# Designing a minibinder for the cysteine metabolism repressor of Bacillota

Target sequence: MKLSTKGRYGLRAMVDLAVYSEKESVSISCIAQRENISESYLEQLAGKLKKAGLIKSTRGAQGGYRLAKPAAEISVGDILRALEGELGAVDCQGLKPEGGCESSDFCVTKLVWQRINDSIAKAVDEITLEELMAEAKKSQERKREMEQSGQYINSQDKADTKRKC

Starting binder: GKEEKKEIIKKAKELLKEVKNNPEKVQKEYGLSSEEIYKLKNMADMMIDELDMGIIPKEIEKYLDEKKVKLSPQELMQALLKLLKKMQ

Co-folded model of the target and the binder:
């Protein structure tokens, strides 16, 4: 599987949005600040995710984004396809609906690539955004507990810089 | 013009690729702190993809508008570091 930069940053953005948009829409600026993603880059990713029906924008004073459907109904595969397109380790034309292998329908190595591509799709389609959201919340809770106990050294007051987020 | 923008984008991507491939060499050559090279490494993939999409950061675009046809490698590195500080 060819997981690009868009996939990596887009997954982080979707998890962040899922965690923080339960009660109200979340701005691009807040996601960008929390995840250390350029606002311009994140706007491009959000456009692709919106076009795919995974997030929706809101208007007015509460402008921002939220999930377009429940996190349990969004797979990692859905997110990656929205950002990357087809999820294949090999771009064999015989594996595409529109094309065939130029050497013929008898390309025997097609079986290998098809099995690999199916395994990739299965792996990412079995993971839901809800599962990632739950793991992110657990990680955030452990980090807060360590900071309150004085065991975690990242002691810079980032709360003041994220007050609106 | 468009030709100057293409050349600057190409050089910026080459510098960011060098950050990924030889971070200690870049750190020494440009006198970067450990924090600066660490952040630059972590953001390099996103910056390269952003440039591939035709998004030119203000820090780079400023030199194009100031009649500078060509940036030195040192000037380009300083523009990238200013971009990193903006993201903090």
């Amino acid at each position: 599987m060819k997981l690009s930069t868009k996939g990596r940053y887009g997954l982080r953005a979707m998890v962040d949005l899922a965690v923080y948009s339960e009660k109200e829409s979340v701005s691009i600026s807040c996601i960008a600040q929390r995840e250390n993603i350029s606002e311009s880059y994140l706007e491009q990713l959000a456009g692709k995710l919106k076009k795919a029906g995974l997030i929706k924008s809101t208007r007015g004073a509460q402008g921002g984004y939220r999930l377009a459907k429940p996190a349990a109904e969004i797979s990692v595969g859905d997110i990656l396809r929205a950002l990357e397109g087809e999820l294949g380790a090999v771009d064999c034309q015989g594996l595409k609906p529109e094309g065939g292998c130029e050497s013929s329908d008898f390309c025997v190595t097609k079986l290998v690539w098809q099995r690999i591509n199916d395994s990739i799709a299965k792996a990412v389609d079995e993971i839901t955004l809800e599962e990632l959201m739950a793991e992110a919340k657990k990680s955030q809770e452990r980090k807060r507990e360590m900071e309150q106990s004085g065991q975690y050294i990242n002691s810079q007051d980032k709360a003041d810089t994220k007050r609106k987020c | 013009g468009k030709e100057e923008k293409k050349e600057i984008i190409k050089k910026a991507k080459e510098l960011l690729k060098e950050v990924k491939n030889n971070p200690e060499k870049v750190q020494k050559e440009y006198g970067l702190s450990s924090e600066e090279i660490y952040k630059l490494k972590n953001m390099a993939d996103m910056m390269i993809d952003e440039l591939d999409m035709g998004i030119i950061p203000k820090e780079i675009e400023k030199y194009l508008d100031e009649k500078k046809v060509k940036l030195s490698p040192q000037e380009l590195m300083q523009a990238l570091l200013k971009l990193l500080k903006k993201m903090q």

All structures and binding outcomes here are predictions drawn from computed interfaces, not measurements.

## 1. L83H

Can a replacement matter without touching the target? L83H changes the binder's Leu83, a helix 5 residue with no steady target contact.

The predicted effect on affinity is positive, and this design becomes the incumbent. His83 makes no steady contact either, and the binder's Ile55 loses its packing against target Gln44, so the contacts do not explain the gain.

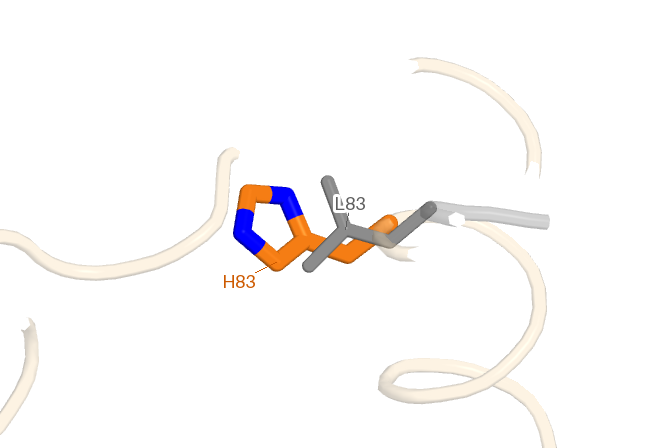
L83H, with the old side chain in gray and the new in orange; target residues, blue in these close-ups, are too distant to appear. Here and below, any dashes link polar atoms that lie close in one sampled model; only those that persist from model to model count as bonds in the text.

## 2. M46F

The binder's Met46, in helix 3, nestles against target Tyr9, Ile37, Ser38 and Tyr41. What happens when M46F puts an aromatic ring there?

Affinity is expected to fall sharply, and no reliable binding mode emerges. Methionine can bend to fit among its neighbors, which a broad, rigid ring probably cannot.

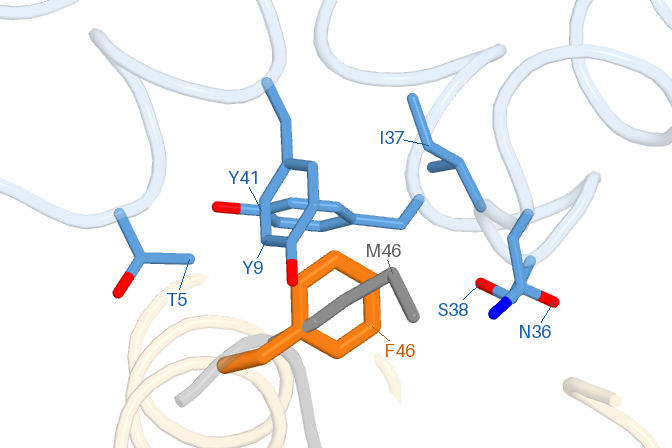
M46F beside target Tyr9, Ile37, Ser38 and Tyr41.

## 3. E50Q

How does the interface respond to E50Q, which swaps an acid for its amide? The binder's Glu50, in helix 3, hydrogen-bonds to target Ser38 and rests against Tyr41.

The predicted effect is strongly negative. Gln50 keeps the hydrogen bond but loses the Tyr41 packing, while the binder's Ile55 regains target Gln44. Losing contact with the ring may matter, though it is a modest change for so large a drop.

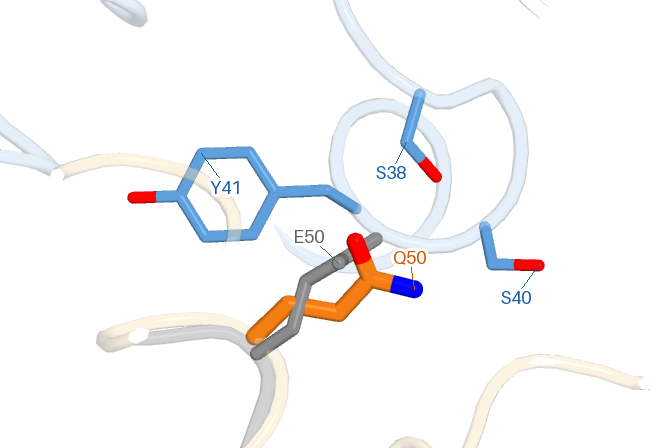
E50Q with target Ser38, Ser40 and Tyr41.

## 4. M46Y + M53I

What does M46Y + M53I do to two helix 3 methionines? The binder's Met46 touches target Tyr9, Ile37, Ser38 and Tyr41, while Met53 lies against Lys6, Tyr41 and Gln44.

This design is expected to reduce affinity greatly, and its placement on the target is uncertain. Tyrosine may repeat the crowding suspected for phenylalanine, and isoleucine is shorter than methionine, but their effects cannot be separated.

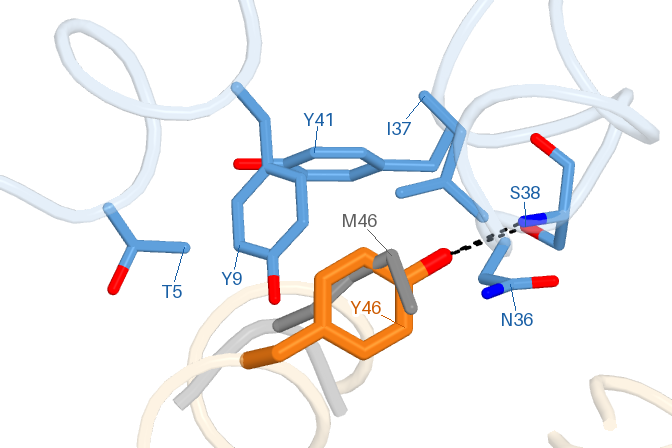
M46Y near target Tyr9, Ile37, Ser38 and Tyr41.

## 5. N42V + M46P + M53R

How does helix 3 take N42V + M46P + M53R? The binder's Asn42 only grazes target Tyr9, whereas Met46 and Met53 pack against Tyr41 and its surroundings.

Predicted affinity drops steeply, with no dependable bound structure. Proline lacks the backbone hydrogen a helix needs, and arginine would bring positive charge near target Lys6. Either could contribute.

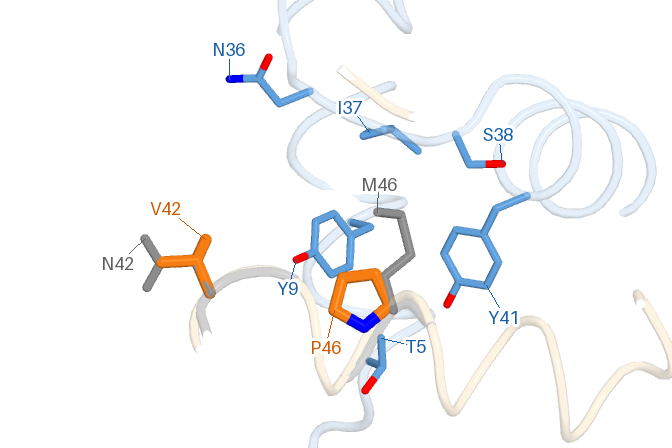
M46P and N42V laid onto the earlier design's pose, near target Tyr9, Ile37 and Tyr41.

## 6. M53V

The binder's Met53 spans target Lys6, Tyr41 and Gln44. Does M53V, with its smaller hydrophobic side chain, serve the same purpose?

The effect is predicted to be strongly negative, and the complex cannot be modeled with confidence. Valine probably lacks the reach to cover all three residues, and its branching suits a helix less well.

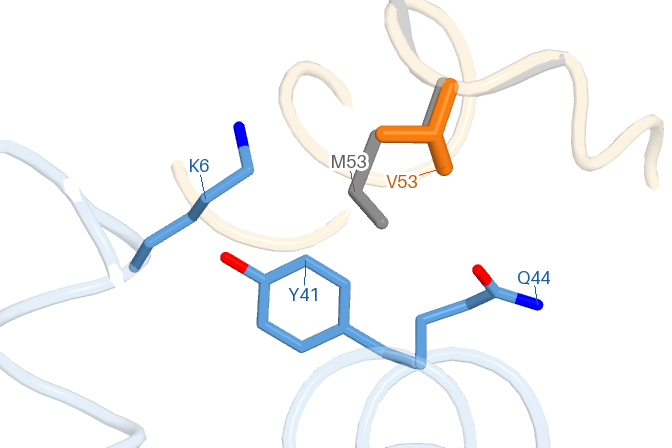
M53V laid onto the earlier design's pose, with target Lys6, Tyr41 and Gln44.

## 7. M53P

What follows when M53P puts proline at the same binder position, where methionine meets target Lys6, Tyr41 and Gln44?

A large loss of affinity is expected, again without a trustworthy pose. Proline is short, like valine, and may also distort the end of helix 3.

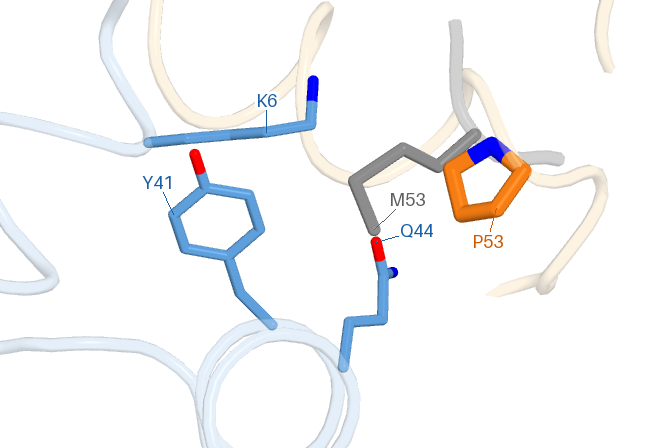
M53P with target Lys6, Tyr41 and Gln44.

## 8. D45H + E50R + M87Q

What is the effect of changing charge and polarity through D45H + E50R + M87Q? The binder's Asp45 packs against target Thr5 and Arg8 and forms a salt bridge with the latter. Glu50 contacts Ser38 and Tyr41, and Met87, in helix 5, touches Ser38.

The replacements are expected to reduce affinity substantially, and no convincing complex results. Histidine cannot supply the negative charge that pairs with Arg8, a plausible cost, although the other two changes may share responsibility.

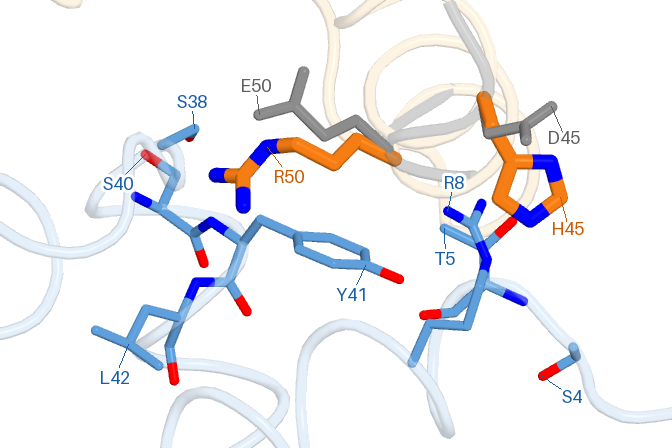
D45H and E50R laid onto the earlier design's pose, near target Thr5, Arg8, Ser38 and Tyr41.

## 9. M46V + I55L

Are these hydrophobic side chains interchangeable? M46V + I55L shortens the binder's Met46, which touches target Tyr9, Ile37, Ser38 and Tyr41, and reshapes Ile55, a loop residue resting on Ser40.

The predicted effect is large and negative. Val46 gains Thr5 but loses Ser38, Leu55 stays on Ser40, and the binder's Met87 picks up Ile37. Valine may fill the site less snugly than methionine, but neither replacement is tested alone.

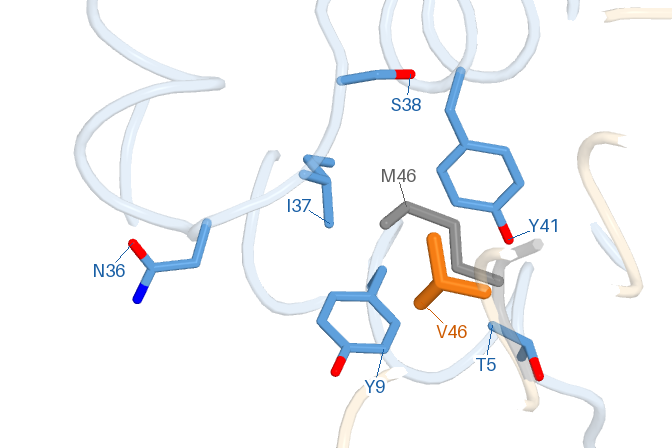
M46V among target Thr5, Tyr9, Ile37, Ser38 and Tyr41.

## 10. M43Q + E50M

What happens when M43Q + E50M makes one helix 3 position polar and another hydrophobic? The binder's Met43 only brushes target Tyr9 and Asn36, while Glu50 hydrogen-bonds to Ser38 and leans on Tyr41.

This pair is expected to enhance affinity and joins L83H in the new incumbent. Gln43 hydrogen-bonds to Tyr9 and the backbone of Asn36, and Met50 packs against Ser38 and Tyr41. Elsewhere in the binder, His83 now hydrogen-bonds to Ser38, Met87 reaches Asn36 and Ile55 regains Gln44.

The amide seems suited to its polar partners. Met50 keeps the ring contact that Gln50 lost, suggesting that packing matters more here than charge. The credit belongs to the pair.

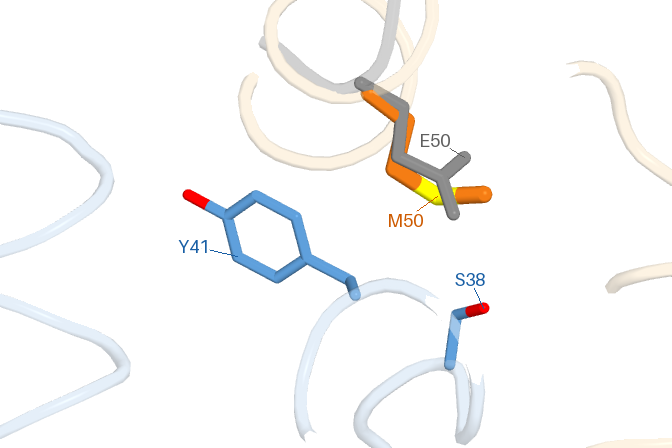
E50M against target Ser38 and Tyr41.

## 11. M53E + I55A + M87G

How much do three hydrophobic contacts matter? M53E + I55A + M87G replaces the binder's Met53 (on target Lys6, Tyr41 and Gln44), Ile55 (on Ser40 and Gln44) and Met87 (on Asn36, Ile37 and Ser38).

Affinity is predicted to fall heavily, and the pose becomes uncertain. Alanine and glycine remove much of the packing surface, and any attraction between glutamate and Lys6 apparently cannot compensate.

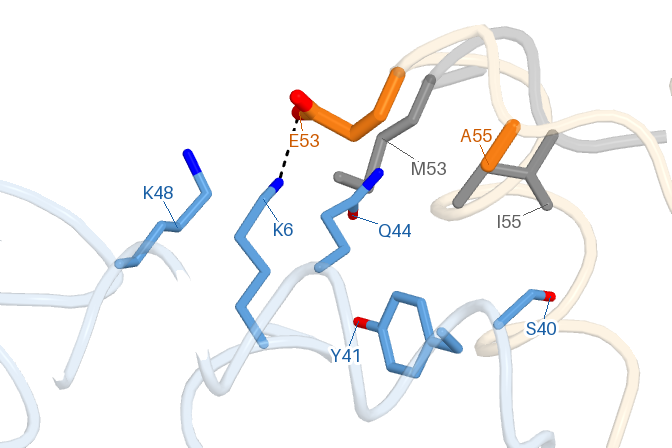
M53E and I55A near target Lys6, Ser40, Tyr41 and Gln44.

## 12. I55R + H83N + Q88H

What does I55R + H83N + Q88H do outside helix 3? The binder's Ile55 packs against target Ser40 and Gln44, His83 hydrogen-bonds to Ser38, and the terminal Gln88 scarcely meets Lys158.

The expected effect is strongly negative, with no reliable docking arrangement. Arginine may fit poorly in the isoleucine's place, and asparagine may fall short of Ser38; the individual costs are unknown.

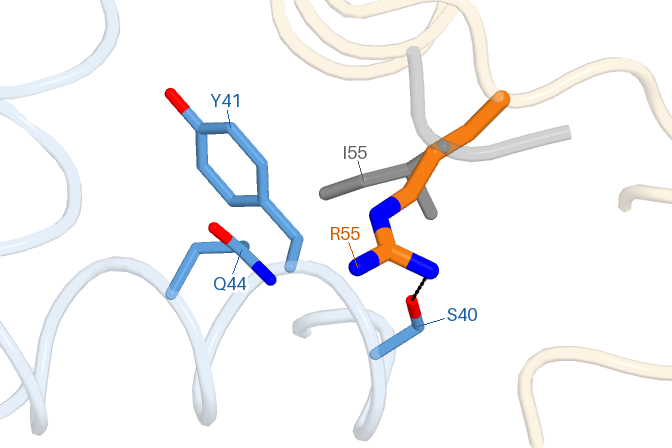
I55R near target Ser40, Tyr41 and Gln44.

## 13. D45E + D49Y + M87Q

The binder's Asp49, in helix 3, packs against target Thr5, Lys6 and Tyr41, forming a salt bridge with Lys6 and a hydrogen bond with Tyr41. Asp45 pairs with Arg8, and Met87 covers Asn36 through Ser38. How does D45E + D49Y + M87Q fare?

It is expected to reduce affinity severely and yields no credible pose. Glu45 retains its charge, but Tyr49 puts a bulky neutral ring where a small acid served several partners, making it a likely contributor.

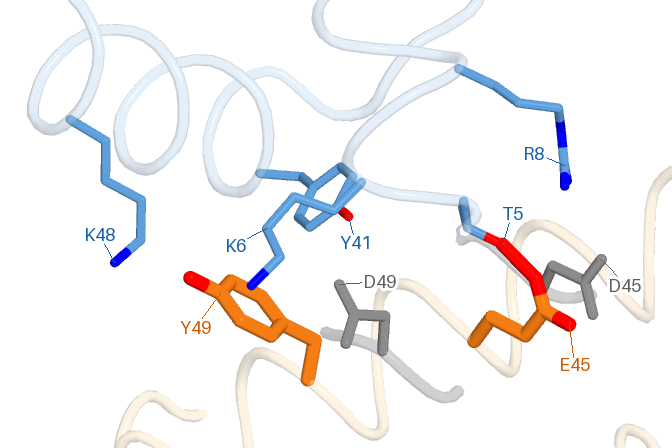
D49Y and D45E near target Thr5, Lys6, Arg8 and Tyr41.

## 14. D49N + H83N + M87E

What if position 49 keeps its size but not its charge? D49N + H83N + M87E alters the binder's Asp49 (paired with target Lys6 and Tyr41), His83 (bonded to Ser38) and Met87 (on Asn36 through Ser38).

A major decline in affinity is predicted, and the bound geometry is unresolved. Asparagine cannot form the salt bridge, and Glu87 would put charge beside hydrophobic Ile37, so several explanations remain open.

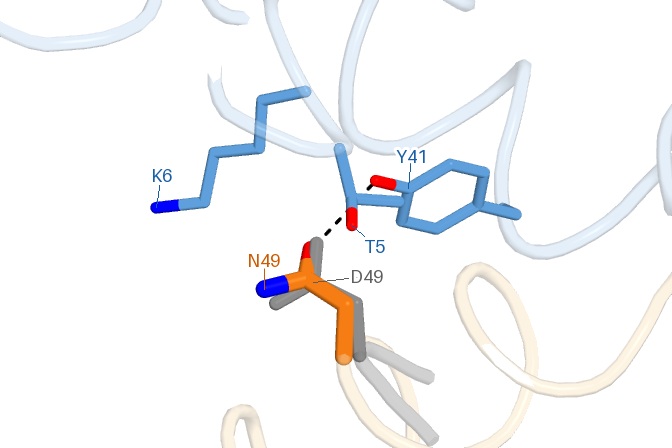
D49N with target Thr5, Lys6 and Tyr41.

## 15. Q43V + D49E + M50L

And what if position 49 keeps its charge but grows? Q43V + D49E + M50L changes the binder's Gln43 (bonded to target Tyr9 and Asn36), Asp49 (paired with Lys6 and Tyr41) and Met50 (on Ser38 and Tyr41).

The predicted effect is sharply negative, with no well-defined complex. Valine's side chain cannot hydrogen-bond, glutamate may overshoot its partners, and leucine branches where methionine does not. Any of these could matter.

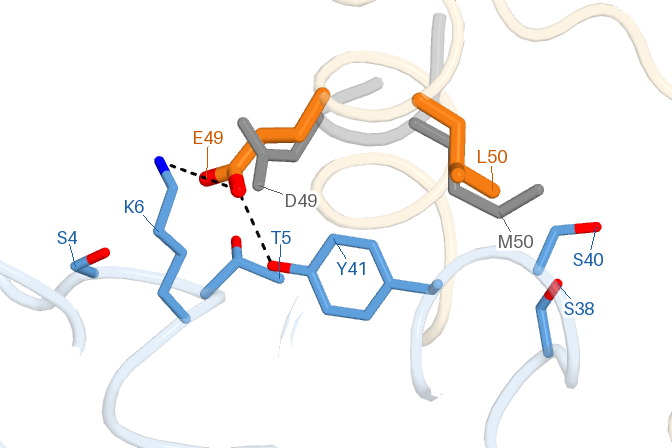
D49E and M50L near target Lys6, Ser38 and Tyr41.

## 16. I9A + Y63A + K86S

What comes of trimming side chains with I9A + Y63A + K86S? The binder's Ile9, Tyr63 and Lys86 sit in helices 1, 4 and 5, and none contacts the target steadily.

Together they are expected to enhance affinity, and all three enter the incumbent. The new residues also lack steady contacts, leaving the gain unexplained at the interface. An indirect effect on the binder's fold is possible.

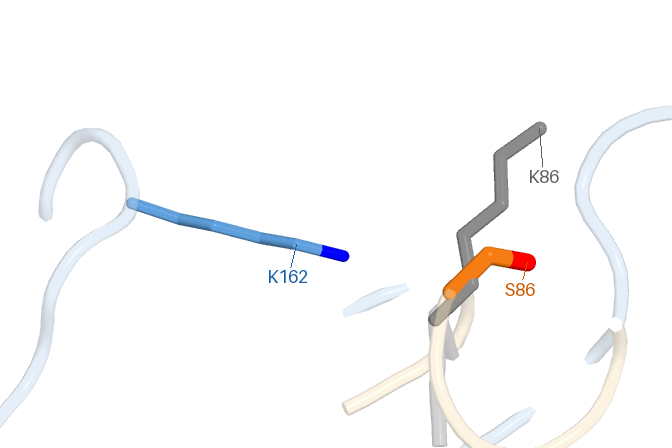
K86S with target Lys162.

## 17. L64I + M77I + L84I

Does isoleucine make a difference in L64I + M77I + L84I? The binder's Leu64, in helix 4, and Met77 and Leu84, in helix 5, have no lasting target contacts.

Predicted affinity is essentially unchanged, so the incumbent stays. The isoleucines make no steady contacts either. The binder's His83 gains packing against target Ser38 while Gln43 loses its hydrogen bond to Tyr9, shifts that may offset each other.

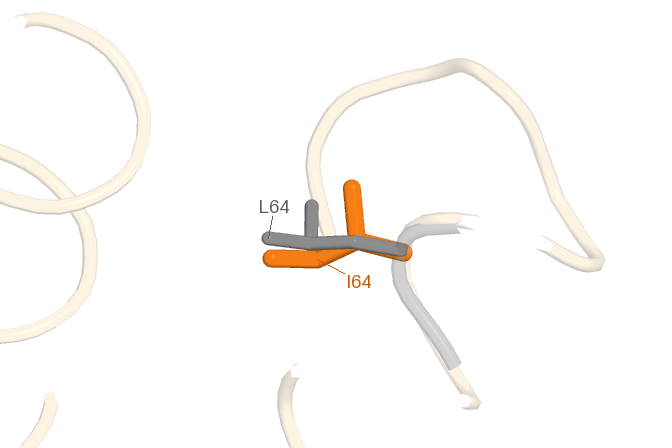
L64I, with no target residue close enough to draw.

## 18. S34D + N42E

What do two more acids in helix 3 do? S34D + N42E replaces the binder's Ser34, which has no steady target contact, and Asn42, which skims target Tyr9.

The expected effect is neutral, and neither replacement is kept. Asp34 finds no partner, while Glu42 makes a backbone hydrogen bond to Tyr9. Neither forms a salt bridge, which may be why the added charge achieves little.

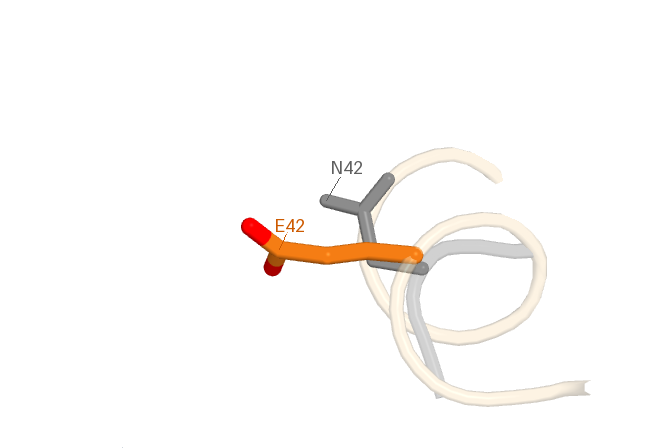
S34D + N42E, viewed at N42E, with no target residue close enough to draw.

## What this target wants from a binder

The best binder is design 16, carrying I9A + M43Q + E50M + Y63A + L83H + K86S. Its interface is modeled with confidence, and its predicted affinity is far above the starting binder's.

Its sequence: GKEEKKEIAKKAKELLKEVKNNPEKVQKEYGLSSEEIYKLKNQADMMIDMLDMGIIPKEIEKALDEKKVKLSPQELMQALLKHLKSMQ

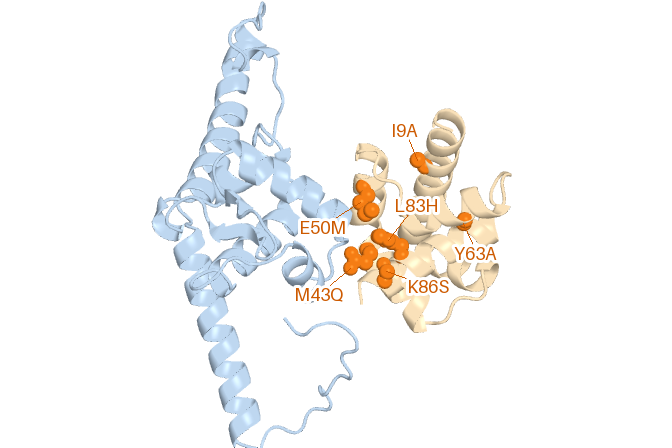
The whole complex, with the target in pale blue, the binder in pale orange and side chains that differ from the start as orange spheres.

The predictions favor a binder whose helix 3 surrounds target Tyr41 with long, flexible, hydrophobic side chains: Met46, Met50 and Met53. Beside them, they favor small acids, with Asp45 facing target Arg8 and Asp49 engaging Lys6 and Tyr41, and an amide, Gln43, bonding to Tyr9 and the Asn36 backbone.

At the edges, the favored binder keeps hydrophobic Ile55 on target Ser40 and Gln44, Met87 on Asn36 through Ser38, and His83 as a hydrogen-bond partner for Ser38. Smaller residues at binder positions 9, 63 and 86 are favored as a group.

The clearest things to avoid, each predicted from a single replacement, are phenylalanine at binder position 46, valine or proline at 53, and glutamine in place of Glu50. The predictions also disfavor every design that alters Asp45, Asp49, Ile55 or Met87, though those changes always come with others, so each one's own cost is uncertain.